# Fitting a nanobody to RsfS

The target, the ribosomal silencing factor RsfS from Porphyromonas, offers a site of helices, strands and loops where aromatic rings and methionines lie among charged groups. The chemical problem is to cover the oily surface without stranding a polar group away from water or a partner.

Target sequence: MTTSTTTHERTEALVHSIVEGLRAKKGHAITILDLHRLHDRPTDYMIIAESNSPTGISTLEESVREVVEEQAGERPIRVHKGSGEWIAMDYVDAMVHLFTPELRTFYHLEQMWEDADMTRLEDEA

Starting nanobody: QVQLVESGGGLVQAGGSLRLSCAASGFSVEDAIGAWYRQAPGKEREWVAAILGLLGTTKYADSVKGRFTISRDNAKNTVYLQMNSLKPEDTAVYYCYVRGRGEYWGQGTQVTVSA

The predicted pose of the binder on its target:
């Protein structure tokens, strides 16, 4: 019988792998919203990051998908790329939102979930 | 020109249901945040529900959870608010709101719930 990983531990590994994928391709302004305290949460975490161009956004999506599969064994159940200035990835227990800076300002997802526990990561040099 | 046109408001007895529609033109709801706000007489406008673009993730104000459902139909470029188990305190003018590369408000539609 294999030792099972708790749901919490698996979700934490998923989030870690998402952040690793973002940093591998210079995603910046990475923000983690912990939704666990919300009554009717759509997911456990939202991770928001940005890149300066649609090409950069596409590169981040590919990196996250590859790193998360390699490190956590997870694949997104949905990916929506829209116009390429906002890409969303659904991992069930976490959701990733990738924006250009202009669109991030318009949508203000952090403000919509301001009742979540927010962690803003420093960009890597 | 961007336009948001609400419909579906009216008078209903407590416990009843209404479905509000917000038809958008000149703007795609698929890549936007759609939302409903309401304003009761003598009160500030308050947020009711939102549907985020792309994945269609929804969020609700505590006062309407379990009773209201926000949705959208991208083919019709329309955002909906299904309101069930209505209460007199739900009486308000309901406004459609869409945000993306701009912010747009509808004209408002009156919902009146009688005891």
């Amino acid at each position: 019988m294999t030792t099972s990983t708790t749901t919490h531990e698996r979700t934490e590994a998923l989030v870690h792998s998402i952040v690793e994928g973002l940093r591998a391709k210079k995603g910046h302004a990475i923000t983690i919203l912990d939704l666990h305290r919300l009554h009717d949460r759509p997911t456990d975490y939202m991770i928001i990051a940005e890149s300066n161009s649609p090409t950069g956004i596409s590169t981040l999506e590919e990196s996250v998908r590859e790193v998360v599969e390699e490190q956590a064994g997870e694949r997104p159940i949905r990916v929506h790329k829209g116009s390429g200035e906002w890409i969303a990835m659904d991992y069930v227990d976490a959701m990733v939102h990738l924006f250009t800076p202009e669109l991030r300002t318009f949508y203000h997802l952090e403000q919509m979930w301001e009742d979540a526990d927010m962690t803003r990561l420093e960009d890597e040099a | 020109q961007v336009q948001l046109v609400e419909s579906g408001g009216g008078l209903v007895q407590a416990g009843g249901s209404l479905r509000l529609s917000c038809a958008a033109s000149g703007f795609s709801v698929e890549d936007a945040i759609g939302a409903w706000y309401r304003q009761a007489p003598g009160k500030e406008r308050e947020w009711v529900a939102a549907i985020l673009g792309l994945l269609g993730t929804t969020k609700y104000a505590d006062s309407v959870k379990g009773r209201f459902t926000i949705s959208r139909d991208n083919a019709k470029n329309t955002v909906y608010l299904q309101m069930n188990s209505l209460k007199p305190e739900d009486t308000a003018v309901y406004y459609c709101y869409v945000r993306g590369r701009g912010e747009y408000w509808g004209q408002g539609t009156q919902v009146t719930v009688s005891a």

Structures and binding effects here are all computed, with nothing measured. Each candidate alters the incumbent, the best design so far. Changes always refer to the binder, numbered sequentially rather than by an antibody scheme.

## Gly53Tyr

Gly53, in CDR2, has no assignable partners because the starting design cannot be placed reliably on the target. In this model, Gly53Tyr appears to leave binding about the same, so the incumbent stays. The ring finds no lasting contact, which may explain its indifference.

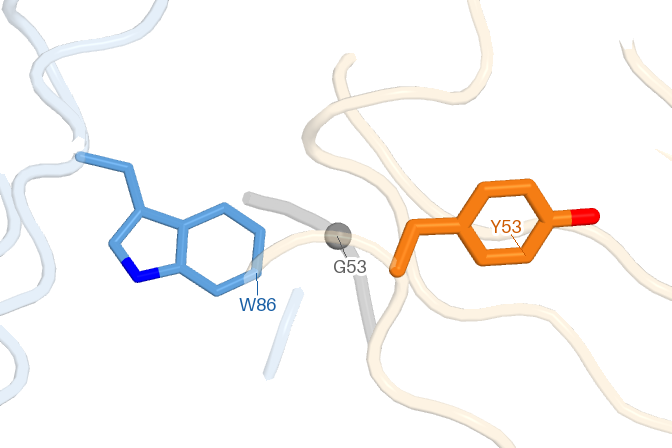
Gly53Tyr with target Trp86, showing the old side chain in gray, the new in orange and target residues in blue. Throughout, dashed lines are the polar contacts of just the one model drawn; only those that persist from model to model count as bonds in the text.

## Ile33Pro

Ile33 lies in CDR1, its contacts likewise unknown. Proline seems to hurt predicted binding and is dropped. The placement stays uncertain, though proline's restricted backbone could plausibly distort the loop.

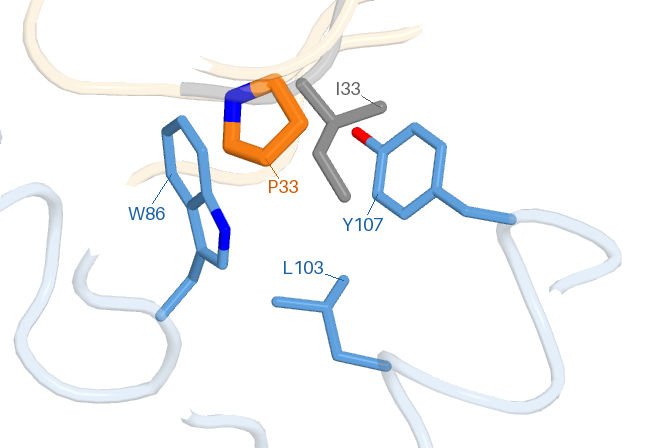
Ile33Pro with target Trp86, Leu103 and Tyr107, the old binder overlaid on the new pose.

## Gly53Lys

Here the glycine, with no established partner, becomes a long, positively charged lysine. So edited, the binder is expected to bind less strongly, and the incumbent stays. No dependable pose emerges to explain why.

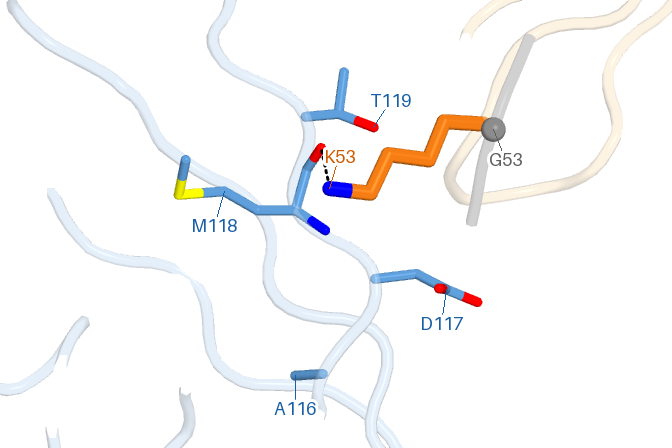
Gly53Lys with target Ala116, Asp117, Met118 and Thr119, the old binder overlaid on the new pose.

## Leu54Trp and Arg101Phe

Leu54 in CDR2 and Arg101 in CDR3, whose contacts are unresolved, both become aromatic. Introducing the pair lowers predicted affinity, and neither is kept. The complex remains ill defined, and the loss cannot be assigned to either ring.

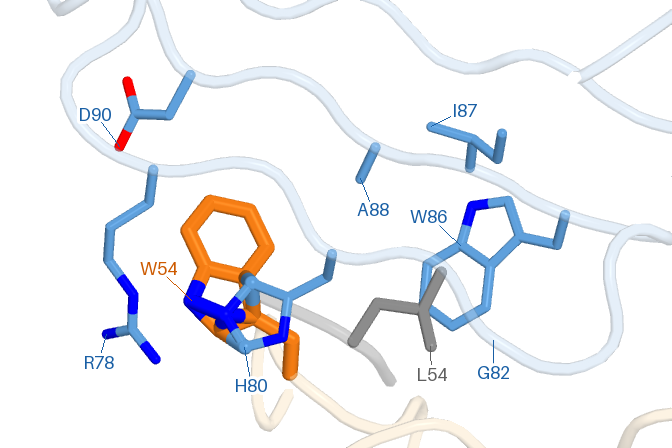
Leu54Trp with target Arg78, His80, Trp86 and Ala88.

## Arg101Thr

Arg101, still without known partners, gives way to a small, neutral threonine. For predicted binding, this makes the candidate inferior to the incumbent, which stays. Arginine's charge or reach may matter, but the docking is too uncertain to tell.

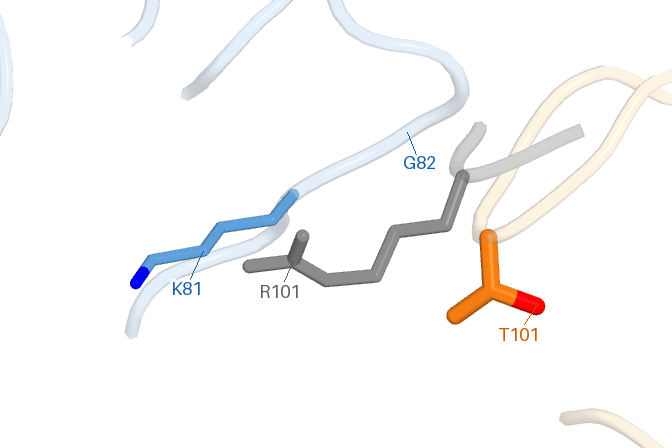
Arg101Thr with target Lys81 and Gly82, the old binder overlaid on the new pose.

## Asp31Leu

Asp31 is a CDR1 acid with undetermined contacts. In the model, leucine appears to leave the binder worse at binding, so aspartate remains. The pose is again unreliable; perhaps this position prefers a polar side chain.

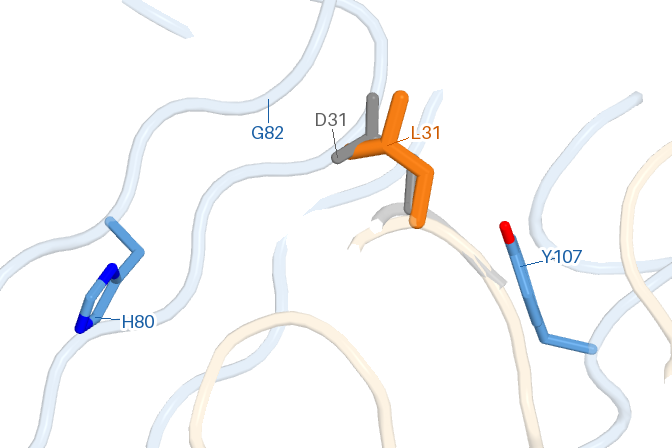
Asp31Leu with target His80, Gly82 and Tyr107.

## Arg99Asn

Arg99, in CDR3, has no defined partners yet. Asparagine seems to matter little for predicted binding, and the incumbent stays. Asn99 does hydrogen-bond to the backbone of target Phe106 and rest against Tyr107, a reminder that plausible contacts need not bring a gain.

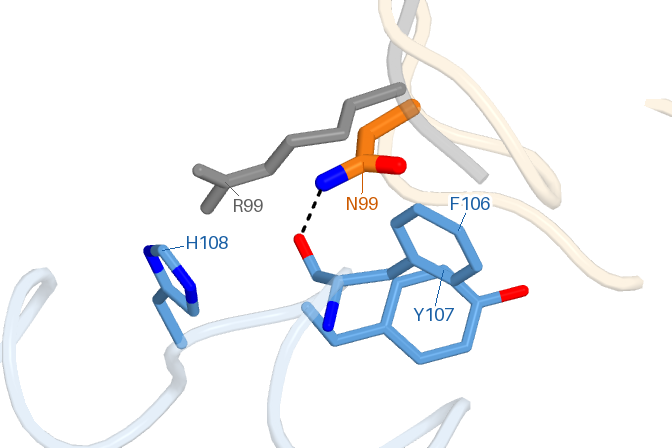
Arg99Asn with target Phe106, Tyr107 and His108.

## Leu54Ile

This change moves the branch of Leu54, whose neighbors are unknown, closer to the backbone. The edited binder is predicted to bind less strongly and is set aside. With no trustworthy placement, contacts offer no explanation.

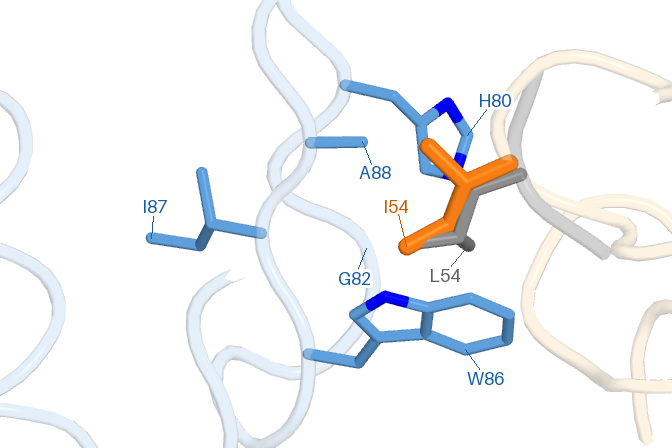
Leu54Ile with target His80, Trp86, Ile87 and Ala88.

## Ile33Thr

Ile33, its partners still unresolved, becomes threonine, which is similarly branched but smaller and polar. Introducing it lowers computed affinity, so isoleucine stays. The pose remains doubtful, but together with proline the result suggests that isoleucine's hydrophobic bulk is useful.

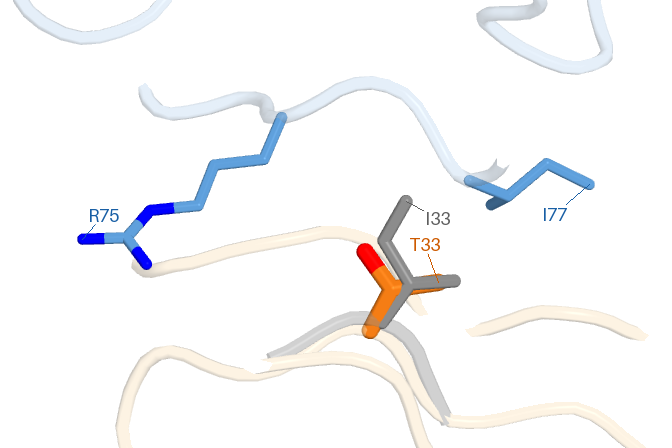
Ile33Thr with target Arg75 and Ile77, the old binder overlaid on the new pose.

## Arg101Tyr

Tyrosine replaces Arg101, which has no assigned contacts. In modelled binding the candidate falls below the incumbent and is dropped. No clear pose explains this, although every replacement tried here removes a positive charge.

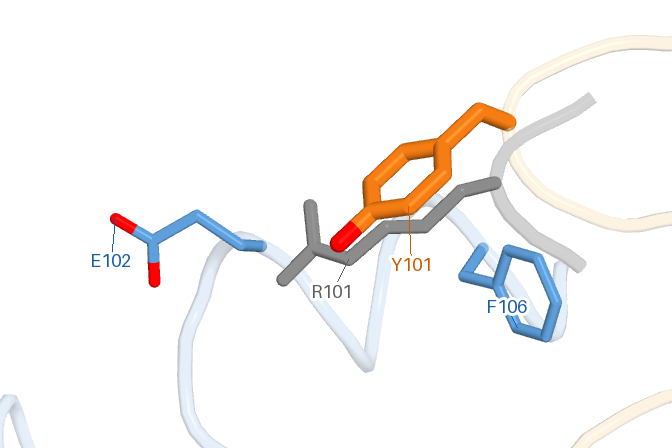
Arg101Tyr with target Glu102 and Phe106, the old binder overlaid on the new pose.

## Asp31Glu

Asp31, with no settled contacts, keeps its charge and gains a methylene. In this model, Asp31Glu appears to leave the binder better at binding, and it becomes the incumbent.

Glu31 lies against target Gly82, while its backbone hydrogen-bonds to Tyr107. Since leucine fared worse, the position may want both polarity and reach. Any contribution from the side chain to that hydrogen bond would be indirect.

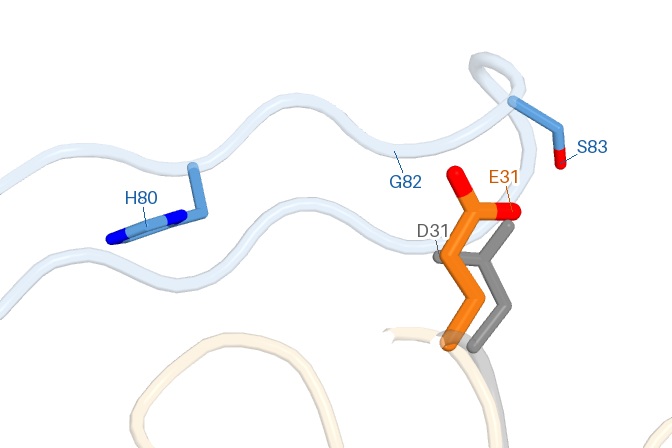
Asp31Glu with target His80, Gly82 and Ser83.

## Arg99Lys and Gly100Val

In the new incumbent, Arg99 rests against target Phe106 and Tyr107 and hydrogen-bonds to both backbones, while Gly100 only grazes them. The paired changes seem to help predicted binding, and both are carried forward.

Lys99 still lies against both residues but hydrogen-bonds only to Phe106, and Val100 makes merely glancing contact. The contacts do not explain the gain. Valine might stiffen CDR3, but neither change can be credited alone.

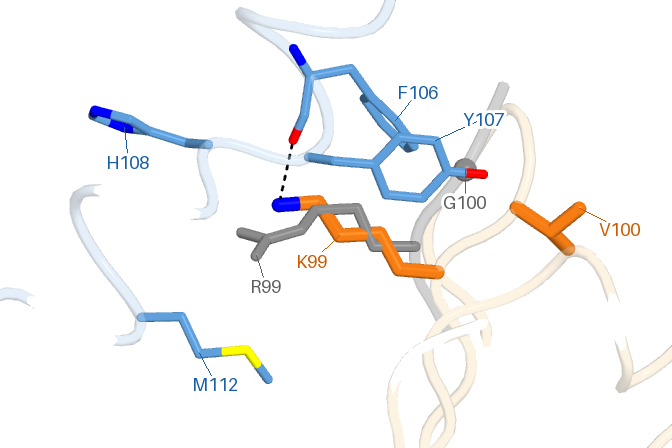
Arg99Lys and Gly100Val with target Phe106, Tyr107, His108 and Met112.

## Leu52Phe and Thr58Ala

In CDR2, Leu52 nestles against target Leu109, Met112 and Trp113, and Thr58 brushes Trp113. With these changes, the binder is expected to bind far less strongly, so the incumbent stays.

Phe52 keeps Leu109 and Met112 but loses Trp113, which Ala58 still skims. A flat ring may fit this hydrophobic cluster poorly, though losing threonine could also contribute.

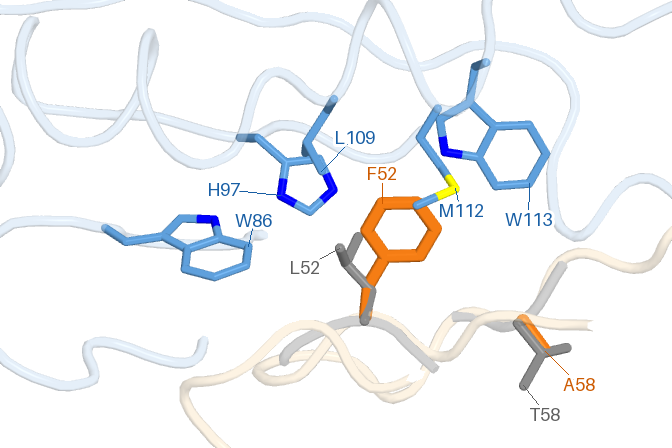
Leu52Phe and Thr58Ala with target Leu109, Met112 and Trp113.

## Leu54Ile with Glu31, Lys99 and Val100 present

Leu54 now sits on the target's strands, touching His80, Trp86, Ile87 and Ala88. Introducing isoleucine raises predicted affinity, giving a new incumbent.

Ile54 retains these partners except Ile87, so the benefit may come from shape or loop conformation. The same change was unfavorable in the starting design, which suggests that its value depends on the rest of the binder being seated.

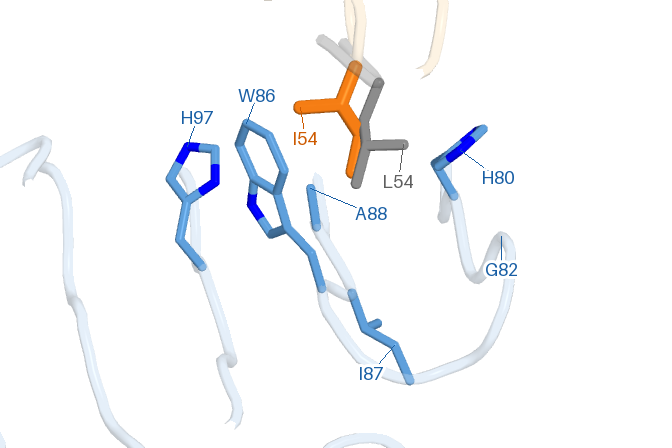
Leu54Ile with target His80, Trp86, Ala88 and His97.

## Ile33Asn

Ile33 now contacts target Trp86 and Tyr107. For predicted binding, asparagine makes the candidate far inferior to the incumbent, and it is dropped.

The binder no longer has a reliable placement. An amide is probably a poor substitute for hydrocarbon against these rings, and proline and threonine likewise offer less hydrophobic bulk than isoleucine.

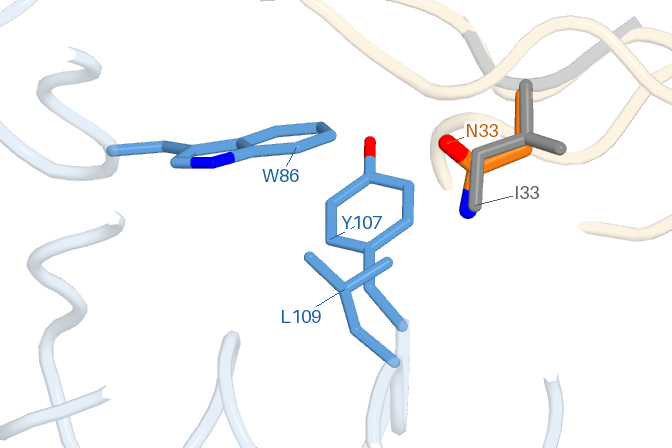
Ile33Asn with target Trp86, Tyr107 and Leu109, the variant overlaid on the earlier design's pose.

## Leu52Asp and Gly102Arg

Leu52 contacts target Leu109, Met112 and Trp113, while Gly102 in CDR3 just reaches Phe106. In the model, the pair appears to leave the binder far worse at binding, and neither is kept.

Asp52 loses the hydrophobic cluster and only grazes Trp86 and His97; Arg102 remains marginal at Phe106. A carboxylate on an oily surface is the likelier cause, although the changes were not separated.

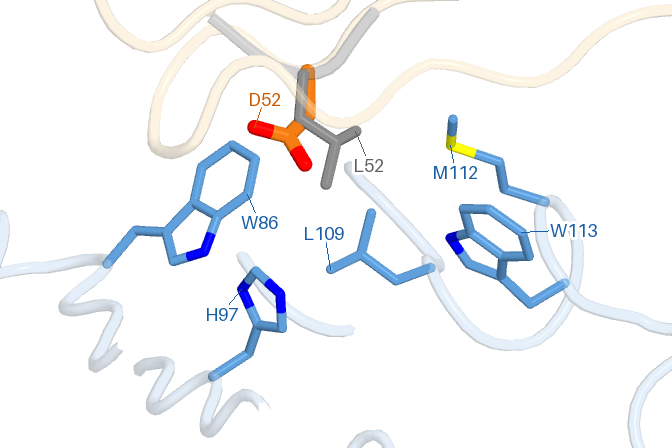
Leu52Asp with target Trp86, His97, Leu109, Met112 and Trp113.

## What this target wants

The best design carries Asp31Glu, Leu54Ile, Arg99Lys and Gly100Val. It is predicted to bind far better than the start, with moderate confidence in its interface.

Final sequence: QVQLVESGGGLVQAGGSLRLSCAASGFSVEEAIGAWYRQAPGKEREWVAAILGILGTTKYADSVKGRFTISRDNAKNTVYLQMNSLKPEDTAVYYCYVKVRGEYWGQGTQVTVSA

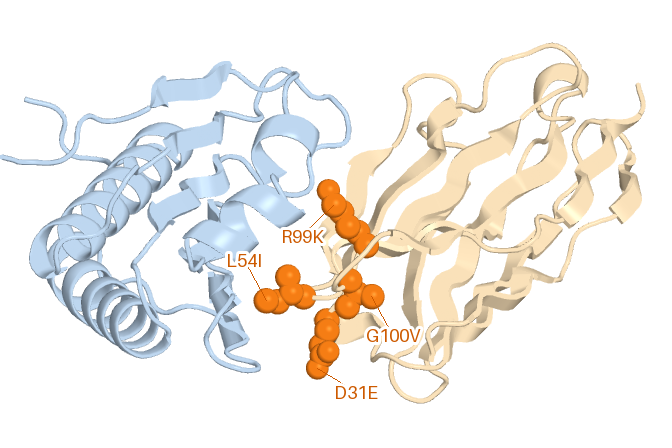
The final complex, with the target pale blue, the binder pale orange and changed side chains as orange spheres.

The predictions favor a center of branched aliphatic side chains. Binder Ile33 meets target Trp86 and Tyr107; Leu52 meets Leu109, Met112 and Trp113; and Ile54 meets His80, Trp86 and Ala88.

Around this center, they favor glutamate at binder position 31, whose backbone bonds to target Tyr107, and lysine at 99, which bonds to the Phe106 backbone, paired with Val100. Further modelled contacts were never varied: binder Leu55 bonds through its backbone to target Arg78, and binder Lys59 and Lys65 form salt bridges with target Asp115 and Asp40, respectively.

The predictions most clearly disfavor polar residues or proline at binder position 33. An aromatic or acid at 52 also looks risky, though each came with another change. Lysine at 53, leucine at 31 and replacing Arg101 were unfavorable too, but only in the starting design, whose placement was uncertain.